The target is the protein TPLATE from Pentapetalae.

Target sequence: MDILFAQIQADLRSNDALRQSGALLQALQQSAAGRDISVIAKSAVEEIVASPASAVSKKLAFDLIRSTRLTADLWETVCTGIRNDLDFPDPDVTAAAVSILAAIPSYRLGKLINDCNKEISACFDSASDNLRFSITETLGCILARRSRDIV

Starting minibinder: DIKEIIDQIHKLVNEFMDSESDSEDSLSILFFRAGYLKVEMKDEPIDKEKLKSYAKEFKSDIDAIMASVDDEEKKEFKKKVKDLLDKLEKELN

In silico complex, binder last:
């Protein structure tokens, strides 16, 4: 399957929005089929999340990240790059970005909140029903995971 | 006014986090608690029972997180937020 993954990675690096979104959709299909897409997730983080990209590609990249286990280094790249996605013009992109906050490891989430508290706070007041729903669901997940060490 | 009280809580928490140069991961929980109140107050109609439950959980969390603070600014923050949460609970009854 190296040829298919090589094609997906080439499309992600193309700077062509249709090729990028098509590649992300193929990667999601491979993940749904039970394939390990870790190498593709690395490329999606580098080329889409941490870079300018279309709204469609951003939404698909965040879906891929939620379905994939990331390394600590990749989580750092996501957290460093996600700020622009938390204030994206299309609130459906923002909603997808917000949804991954529950997947961020606890050791990194606090720093992200400090760095991006204004962007996240704006989500609480969003006129978008989808974004308010997304942040409500995400906060519920985070609070359910809270550490005993707080007590 | 329920919404006014929640907006004040959210404002205090945000201001406190902005002023803390080395915020602990546990303080992010207070940020999320204030956010959760703010999202829930936008429901029509407002679900008063959910808000009561969240206010109680918020008070429990702030007591646990800031149990042994000795800094006057942190003590003032803790007291202000708890006073507003008490007000909120009264308005919800």
């Amino acid at each position: 399957m190296d040829i298919l993954f090589a094609q997906i990675q080439a499309d992600l690096r193309s700077n062509d929005a249709l090729r990028q979104s098509g590649a992300l959709l193929q990667a999601l299909q491979q993940s749904a089929a039970g394939r390990d897409i870790s190498v593709i997730a690395k490329s999606a983080v580098e080329e889409i999340v941490a870079s300018p990209a279309s709204a469609v590609s951003k939404k698909l990249a965040f879906d891929l990240i939620r379905s994939t286990r990331l390394t600590a280094d990749l989580w750092e790249t996501v957290c460093t790059g996600i700020r622009n996605d938390l204030d994206f013009p299309d609130p459906d992109v923002t909603a997808a970005a917000v949804s991954i906050l529950a997947a961020i490891p606890s050791y990194r989430l606090g720093k992200l909140i400090n760095d991006c508290n204004k962007e996240i706070s704006a989500c609480f007041d969003s006129a978008s029903d989808n974004l308010r729903f997304s942040i409500t669901e995400t906060l519920g997940c985070i609070l359910a995971r809270r550490s005993r060490d707080i007590v | 006014d329920i919404k006014e009280i929640i907006d004040q809580i959210h404002k205090l928490v945000n201001e406190f986090m902005d002023s803390e140069s080395d915020s602990e991961d546990s303080l992010s929980i207070l940020f999320f608690r204030a956010g959760y109140l703010k999202v829930e107050m936008k429901d029509e109609p407002i679900d008063k029972e959910k808000l009561k439950s969240y206010a109680k959980e918020f008070k429990s969390d702030i007591d646990a997180i800031m149990a042994s603070v000795d800094d006057e600014e942190k003590k003032e923050f803790k007291k202000k937020v708890k006073d507003l949460l008490d007000k909120l609970e009264k308005e919800l009854n």

All the structures and effects on binding described here are computed predictions, not laboratory measurements.

The Y36->L variant is a keeper, predicted to bind the target better than the starting design. Position 36 sits on the binder's second helix, where the tyrosine lies against target T136, L139 and L143, and the leucine meets the same residues. This patch is largely aliphatic, so a smaller side chain with no hydroxyl to accommodate probably fits it more comfortably. Elsewhere, binder D61 gains a hydrogen bond to target S147, while those from binder N14 to target S121 and from binder D18 to target N117 disappear. The L36 design becomes the running best.

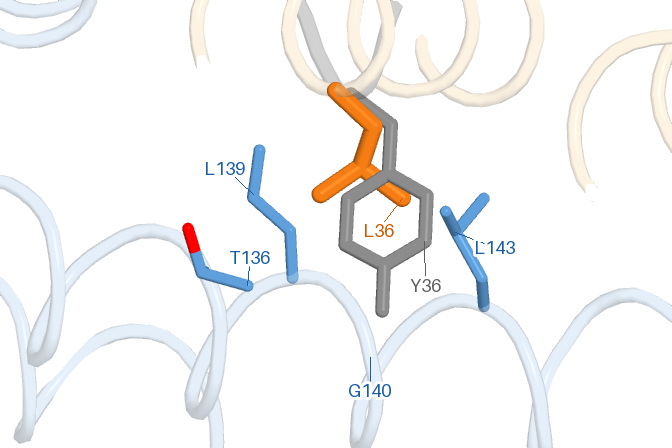
Y36->L beside target T136, L139, G140 and L143, with the old side chain in gray, the new one in orange and the target's residues in blue. Only one of the repeated predictions is pictured each time, with dashes for its possible hydrogen bonds; a bond that most other predictions lack is treated as absent in the text.

Here H10->D is examined, and it diminishes predicted binding. The histidine, on the first helix, only grazes target S121 and F124, and the aspartate makes no lasting contact at all. Binder F31 also loses its packing against F124. A short, charged side chain is a poor neighbour for a phenyl ring, and the histidine may do more to support this aromatic cluster than its light contact suggests. H10 stays.

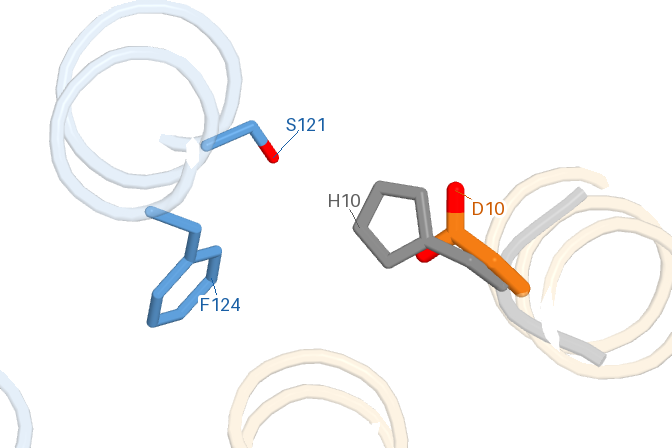
H10->D, shown with target S121 and F124.

As a result of F31->L, predicted affinity decreases sharply. From the second helix, F31 spreads across target I113, N117, I120 and F124. With leucine there, the binder cannot be placed reliably on the target, so there are no new contacts to interpret. Leucine is still hydrophobic, which suggests that this site also needs the reach or the flat face of the ring. The mutation is discarded.

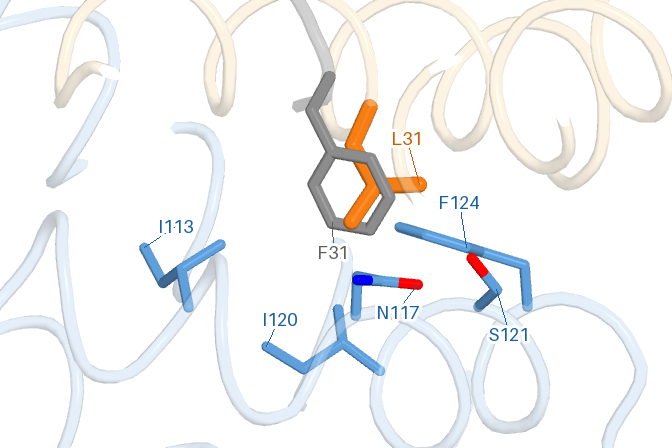
F31->L, with target I113, N117, I120, S121 and F124.

Modelled binding by the V39->Y variant trails far behind that of the running best. The valine, further along the second helix, nestles against target F124 and R132, whereas the tyrosine variant has no dependable bound arrangement. The likeliest reading is steric: a space that suits a small branched side chain may be unable to take a phenol ring without forcing the helices apart. V39 is retained.

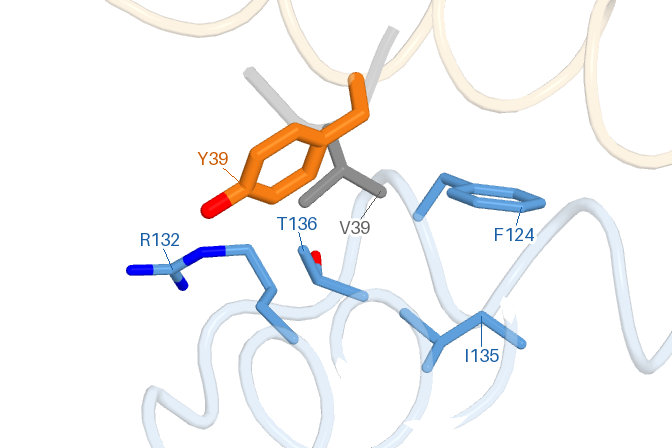
V39->Y, with target F124, R132, I135 and T136.

The D61->P variant is one to drop, as it is expected to bind the target less well. Proline gives up the aspartate's hydrogen bond to target S147 and finds no stable partner of its own. Binder I65 comes away from target I150, while binder M17 and F31 pick up contacts with target N117 and S121, respectively. Position 61 lies within the third helix, and proline lacks the amide hydrogen that a helical backbone uses, so local distortion could matter more than the lost side-chain bond.

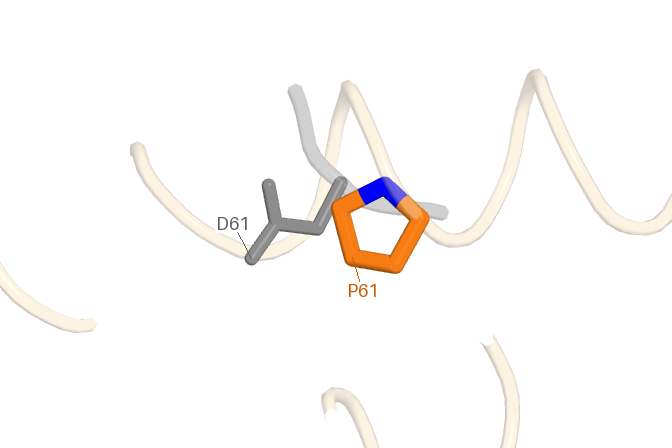
D61->P, with the old binder laid onto the new pose and no target residue near enough to be drawn.

The next step examines S26->A, which leaves predicted binding essentially unaffected. The serine, on the second helix, just brushes target R146, and the alanine has no consistent contact, as one might expect at the rim of an interface. The hydrogen bond from binder D61 to target S147 also goes, at no evident cost, which supports the idea that proline did more than remove that bond. The running best keeps S26.

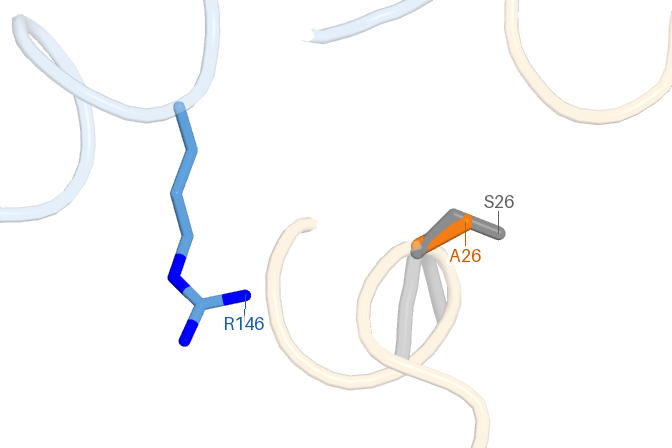
S26->A, shown with target R146.

With F31->A, computed affinity falls steeply. A methyl group replaces the side chain that covered target I113, N117, I120 and F124, and no trustworthy model of the complex emerges. Since even leucine cannot stand in for the ring, alanine presumably leaves far too much of this hydrophobic surface uncovered. The phenylalanine remains.

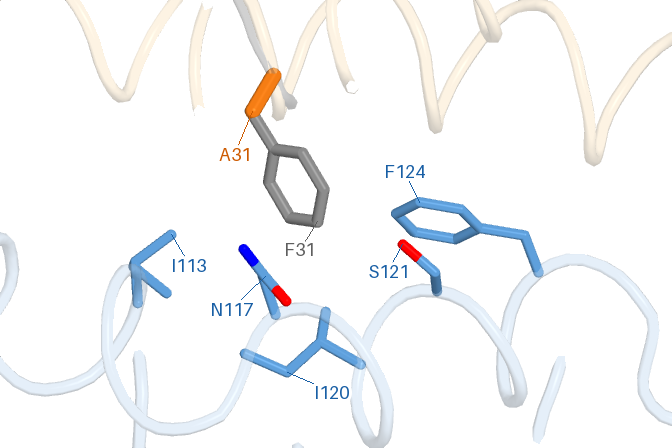
F31->A, with the variant laid onto the earlier design's pose beside target I113, N117, I120, S121 and F124.

Predicted binding by the F31->Q variant falls far short of the running best. Glutamine is longer than alanine and could in principle hydrogen bond to target N117, but again the binder's position on the target is uncertain. A flexible polar amide is probably a poor match for the isoleucines and phenylalanine that the ring touches. Aliphatic, small and polar replacements all fare badly, pointing to a need for a large aromatic surface, and F31 is kept.

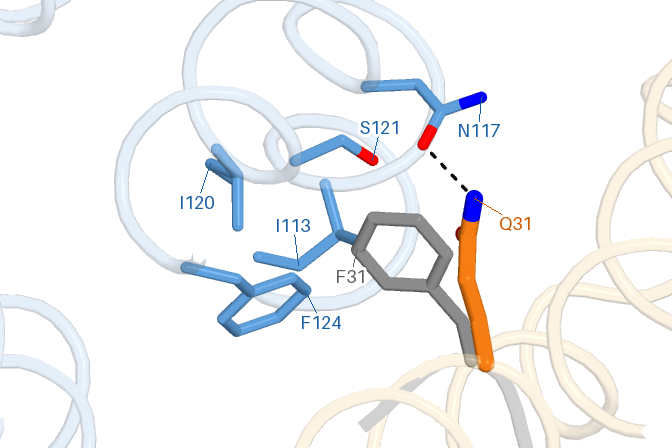
F31->Q, with target I113, N117, I120, S121 and F124.

The A64->R variant brings no real gain or loss in predicted binding. On the third helix, the alanine makes only glancing contact with target I150. The much longer arginine does little more, skimming target S147 and I150, and binder D61 loses its hydrogen bond to S147. Tolerance of such a change in size and charge suggests that the side chain can escape toward solvent. The mutation is not carried forward.

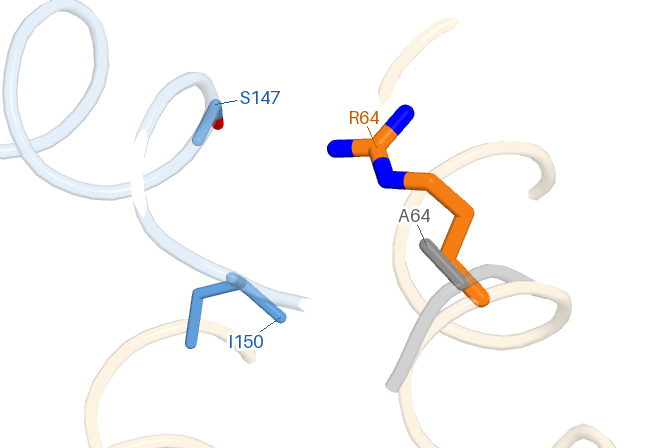
A64->R, shown with target S147 and I150.

Here the mutation is M17->N, and modelled binding is about the same. The methionine, on the first helix, lightly touches target I113 and N114, while the asparagine keeps only a faint contact with N114. Binder F32 loses its contact with target L143, binder D61 with target S147, and binder I65 with target I150. None of this shows in the outcome, so the methionine's hydrophobic bulk seems to contribute little. The running best is unchanged.

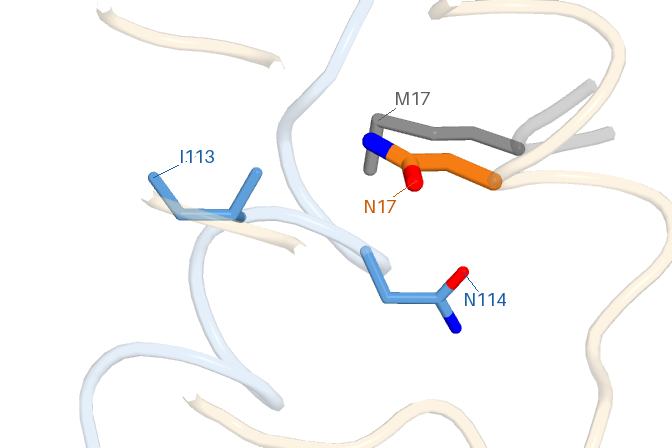
M17->N, shown with target I113 and N114.

After I29->A, predicted affinity holds. The isoleucine reaches from the second helix to target L143, R146 and I150, and the alanine retains only R146. Binder D61 and I65 let go of target S147 and I150, while binder K42 gains packing against target R132. That gain may compensate, or this end of the interface may simply bear little load; the contacts do not settle which. I29 stays in place.

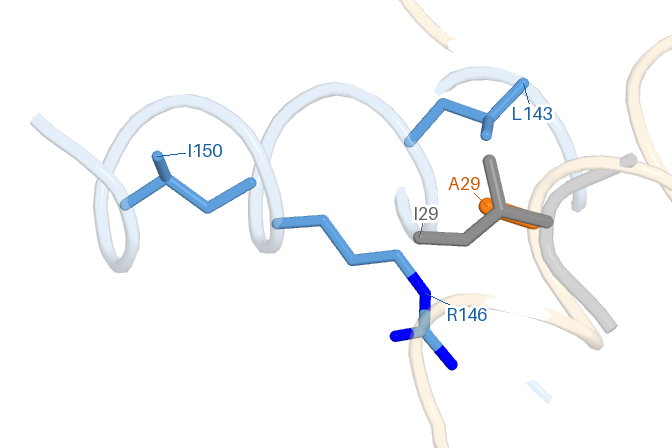
I29->A, with target L143, R146 and I150.

Computed binding by the I65->T variant resembles that of the running best. The isoleucine, on the third helix, rests on target I150, whereas the smaller, more polar threonine has no regular contact with the target. Contacts from binder F32 to target L143 and from binder D61 to target S147 lapse too. Together with the previous step, this suggests that covering target I150 is optional. The threonine is not adopted.

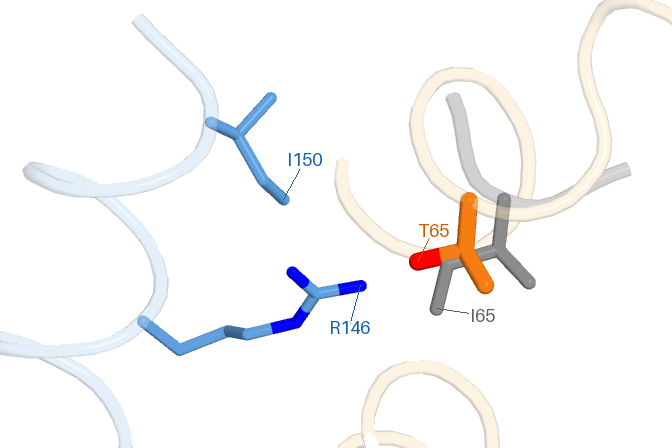
I65->T, shown with target R146 and I150.

The R33->W variant is one to keep, with better predicted binding to the target. The arginine, on the second helix, lies along target L143 and hydrogen bonds to target S147. Tryptophan gives up that bond and stays on L143, where a broad, rigid indole plausibly makes a better cover than a flexible charged chain. It also sits about a turn from binder L36, extending the hydrophobic face of the helix. Binder D18 regains its hydrogen bond to target N117, which may contribute, and binder D61 loses its own to S147. The running best now carries L36 and W33.

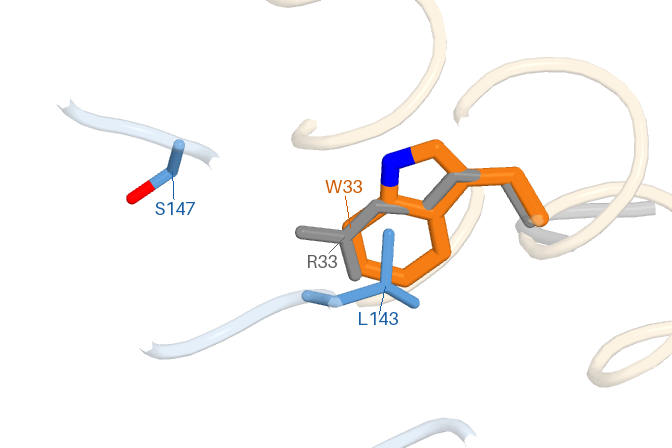
R33->W, shown with target L143 and S147.

On this background K42->W is examined, and predicted binding is little affected. The lysine, late in the second helix, lies against target D125 and forms a salt bridge with it. The tryptophan only skirts target F124 and D125. The salt bridge therefore looks dispensable, perhaps because ion pairs near solvent yield little net energy, and the large ring seems to find no surface to settle on. K42 is retained.

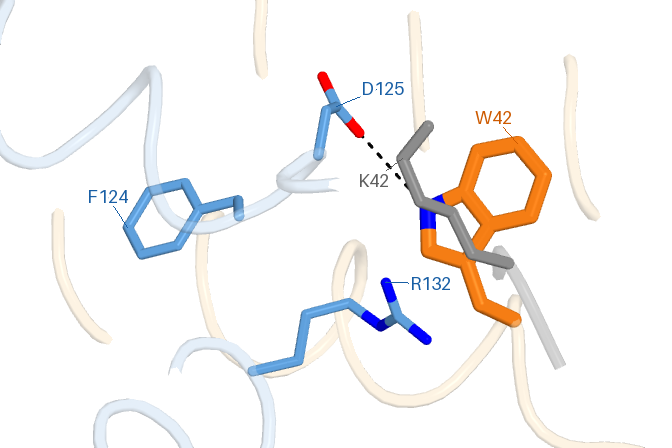
K42->W, with target F124, D125 and R132.

As a result of S28->I, predicted affinity increases. The serine, early in the second helix, contacts only target I113. Isoleucine keeps that contact and extends to target L109 and G110. A glycine leaves a shallow hollow on a helix surface, here bordered by aliphatic residues, and a branched hydrocarbon probably fills it better than a small hydroxyl-bearing side chain. No contact changes appear elsewhere, which favors this local explanation, and the mutation is kept.

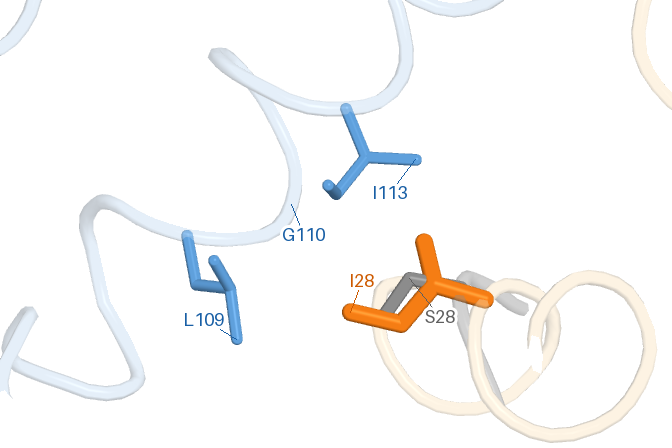
S28->I, with target L109, G110 and I113.

The best design overall is S28->I + R33->W + Y36->L. It is predicted to bind far better than the starting design, and its interface is modelled with confidence.

Final sequence: DIKEIIDQIHKLVNEFMDSESDSEDSLIILFFWAGLLKVEMKDEPIDKEKLKSYAKEFKSDIDAIMASVDDEEKKEFKKKVKDLLDKLEKELN

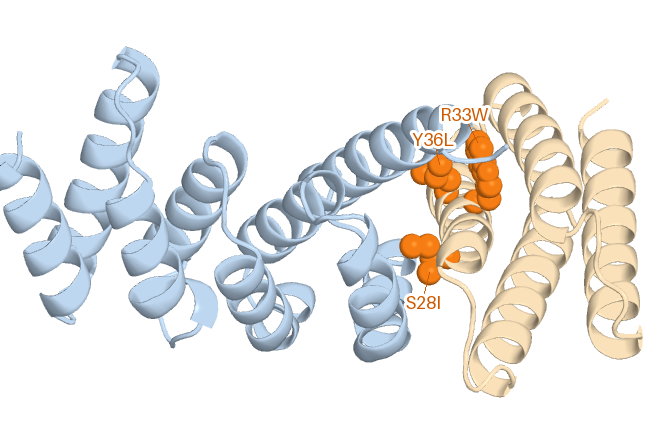
The whole final complex, with the target in pale blue, the binder in pale orange and the side chains from S28->I + R33->W + Y36->L as orange spheres.

What the predictions favor against TPLATE is a continuous hydrophobic face along the binder's second helix, with each side chain sized to its site. Of the positions tested, 31 and 39 are the most sensitive: phenylalanine at 31 spans target I113, N117, I120 and F124, and a compact valine at 39 fits against target F124 and R132. Around them, the preference is for a branched aliphatic residue at 28 over target L109, G110 and I113, tryptophan at 33 on target L143, and leucine over tyrosine at 36 against target L139 and L143. Binder F32 lies in the middle of this face, touching target I113, L139, I142 and L143, although no step tests it. On the first helix, histidine at 10 is worth keeping beside target F124.

Charged residues border this face in the final model, with binder K38 and K42 paired to target D125, binder D43 to target R132, and binder D61 to target R146. The K42 pairing can be lost with little predicted effect, and binder positions 17, 26, 29, 64 and 65 each tolerate the one replacement tried. The predictions argue most strongly against removing the aromatic ring at 31 or putting a residue as bulky as tyrosine at 39, and also against aspartate at 10 and proline within the third helix at 61.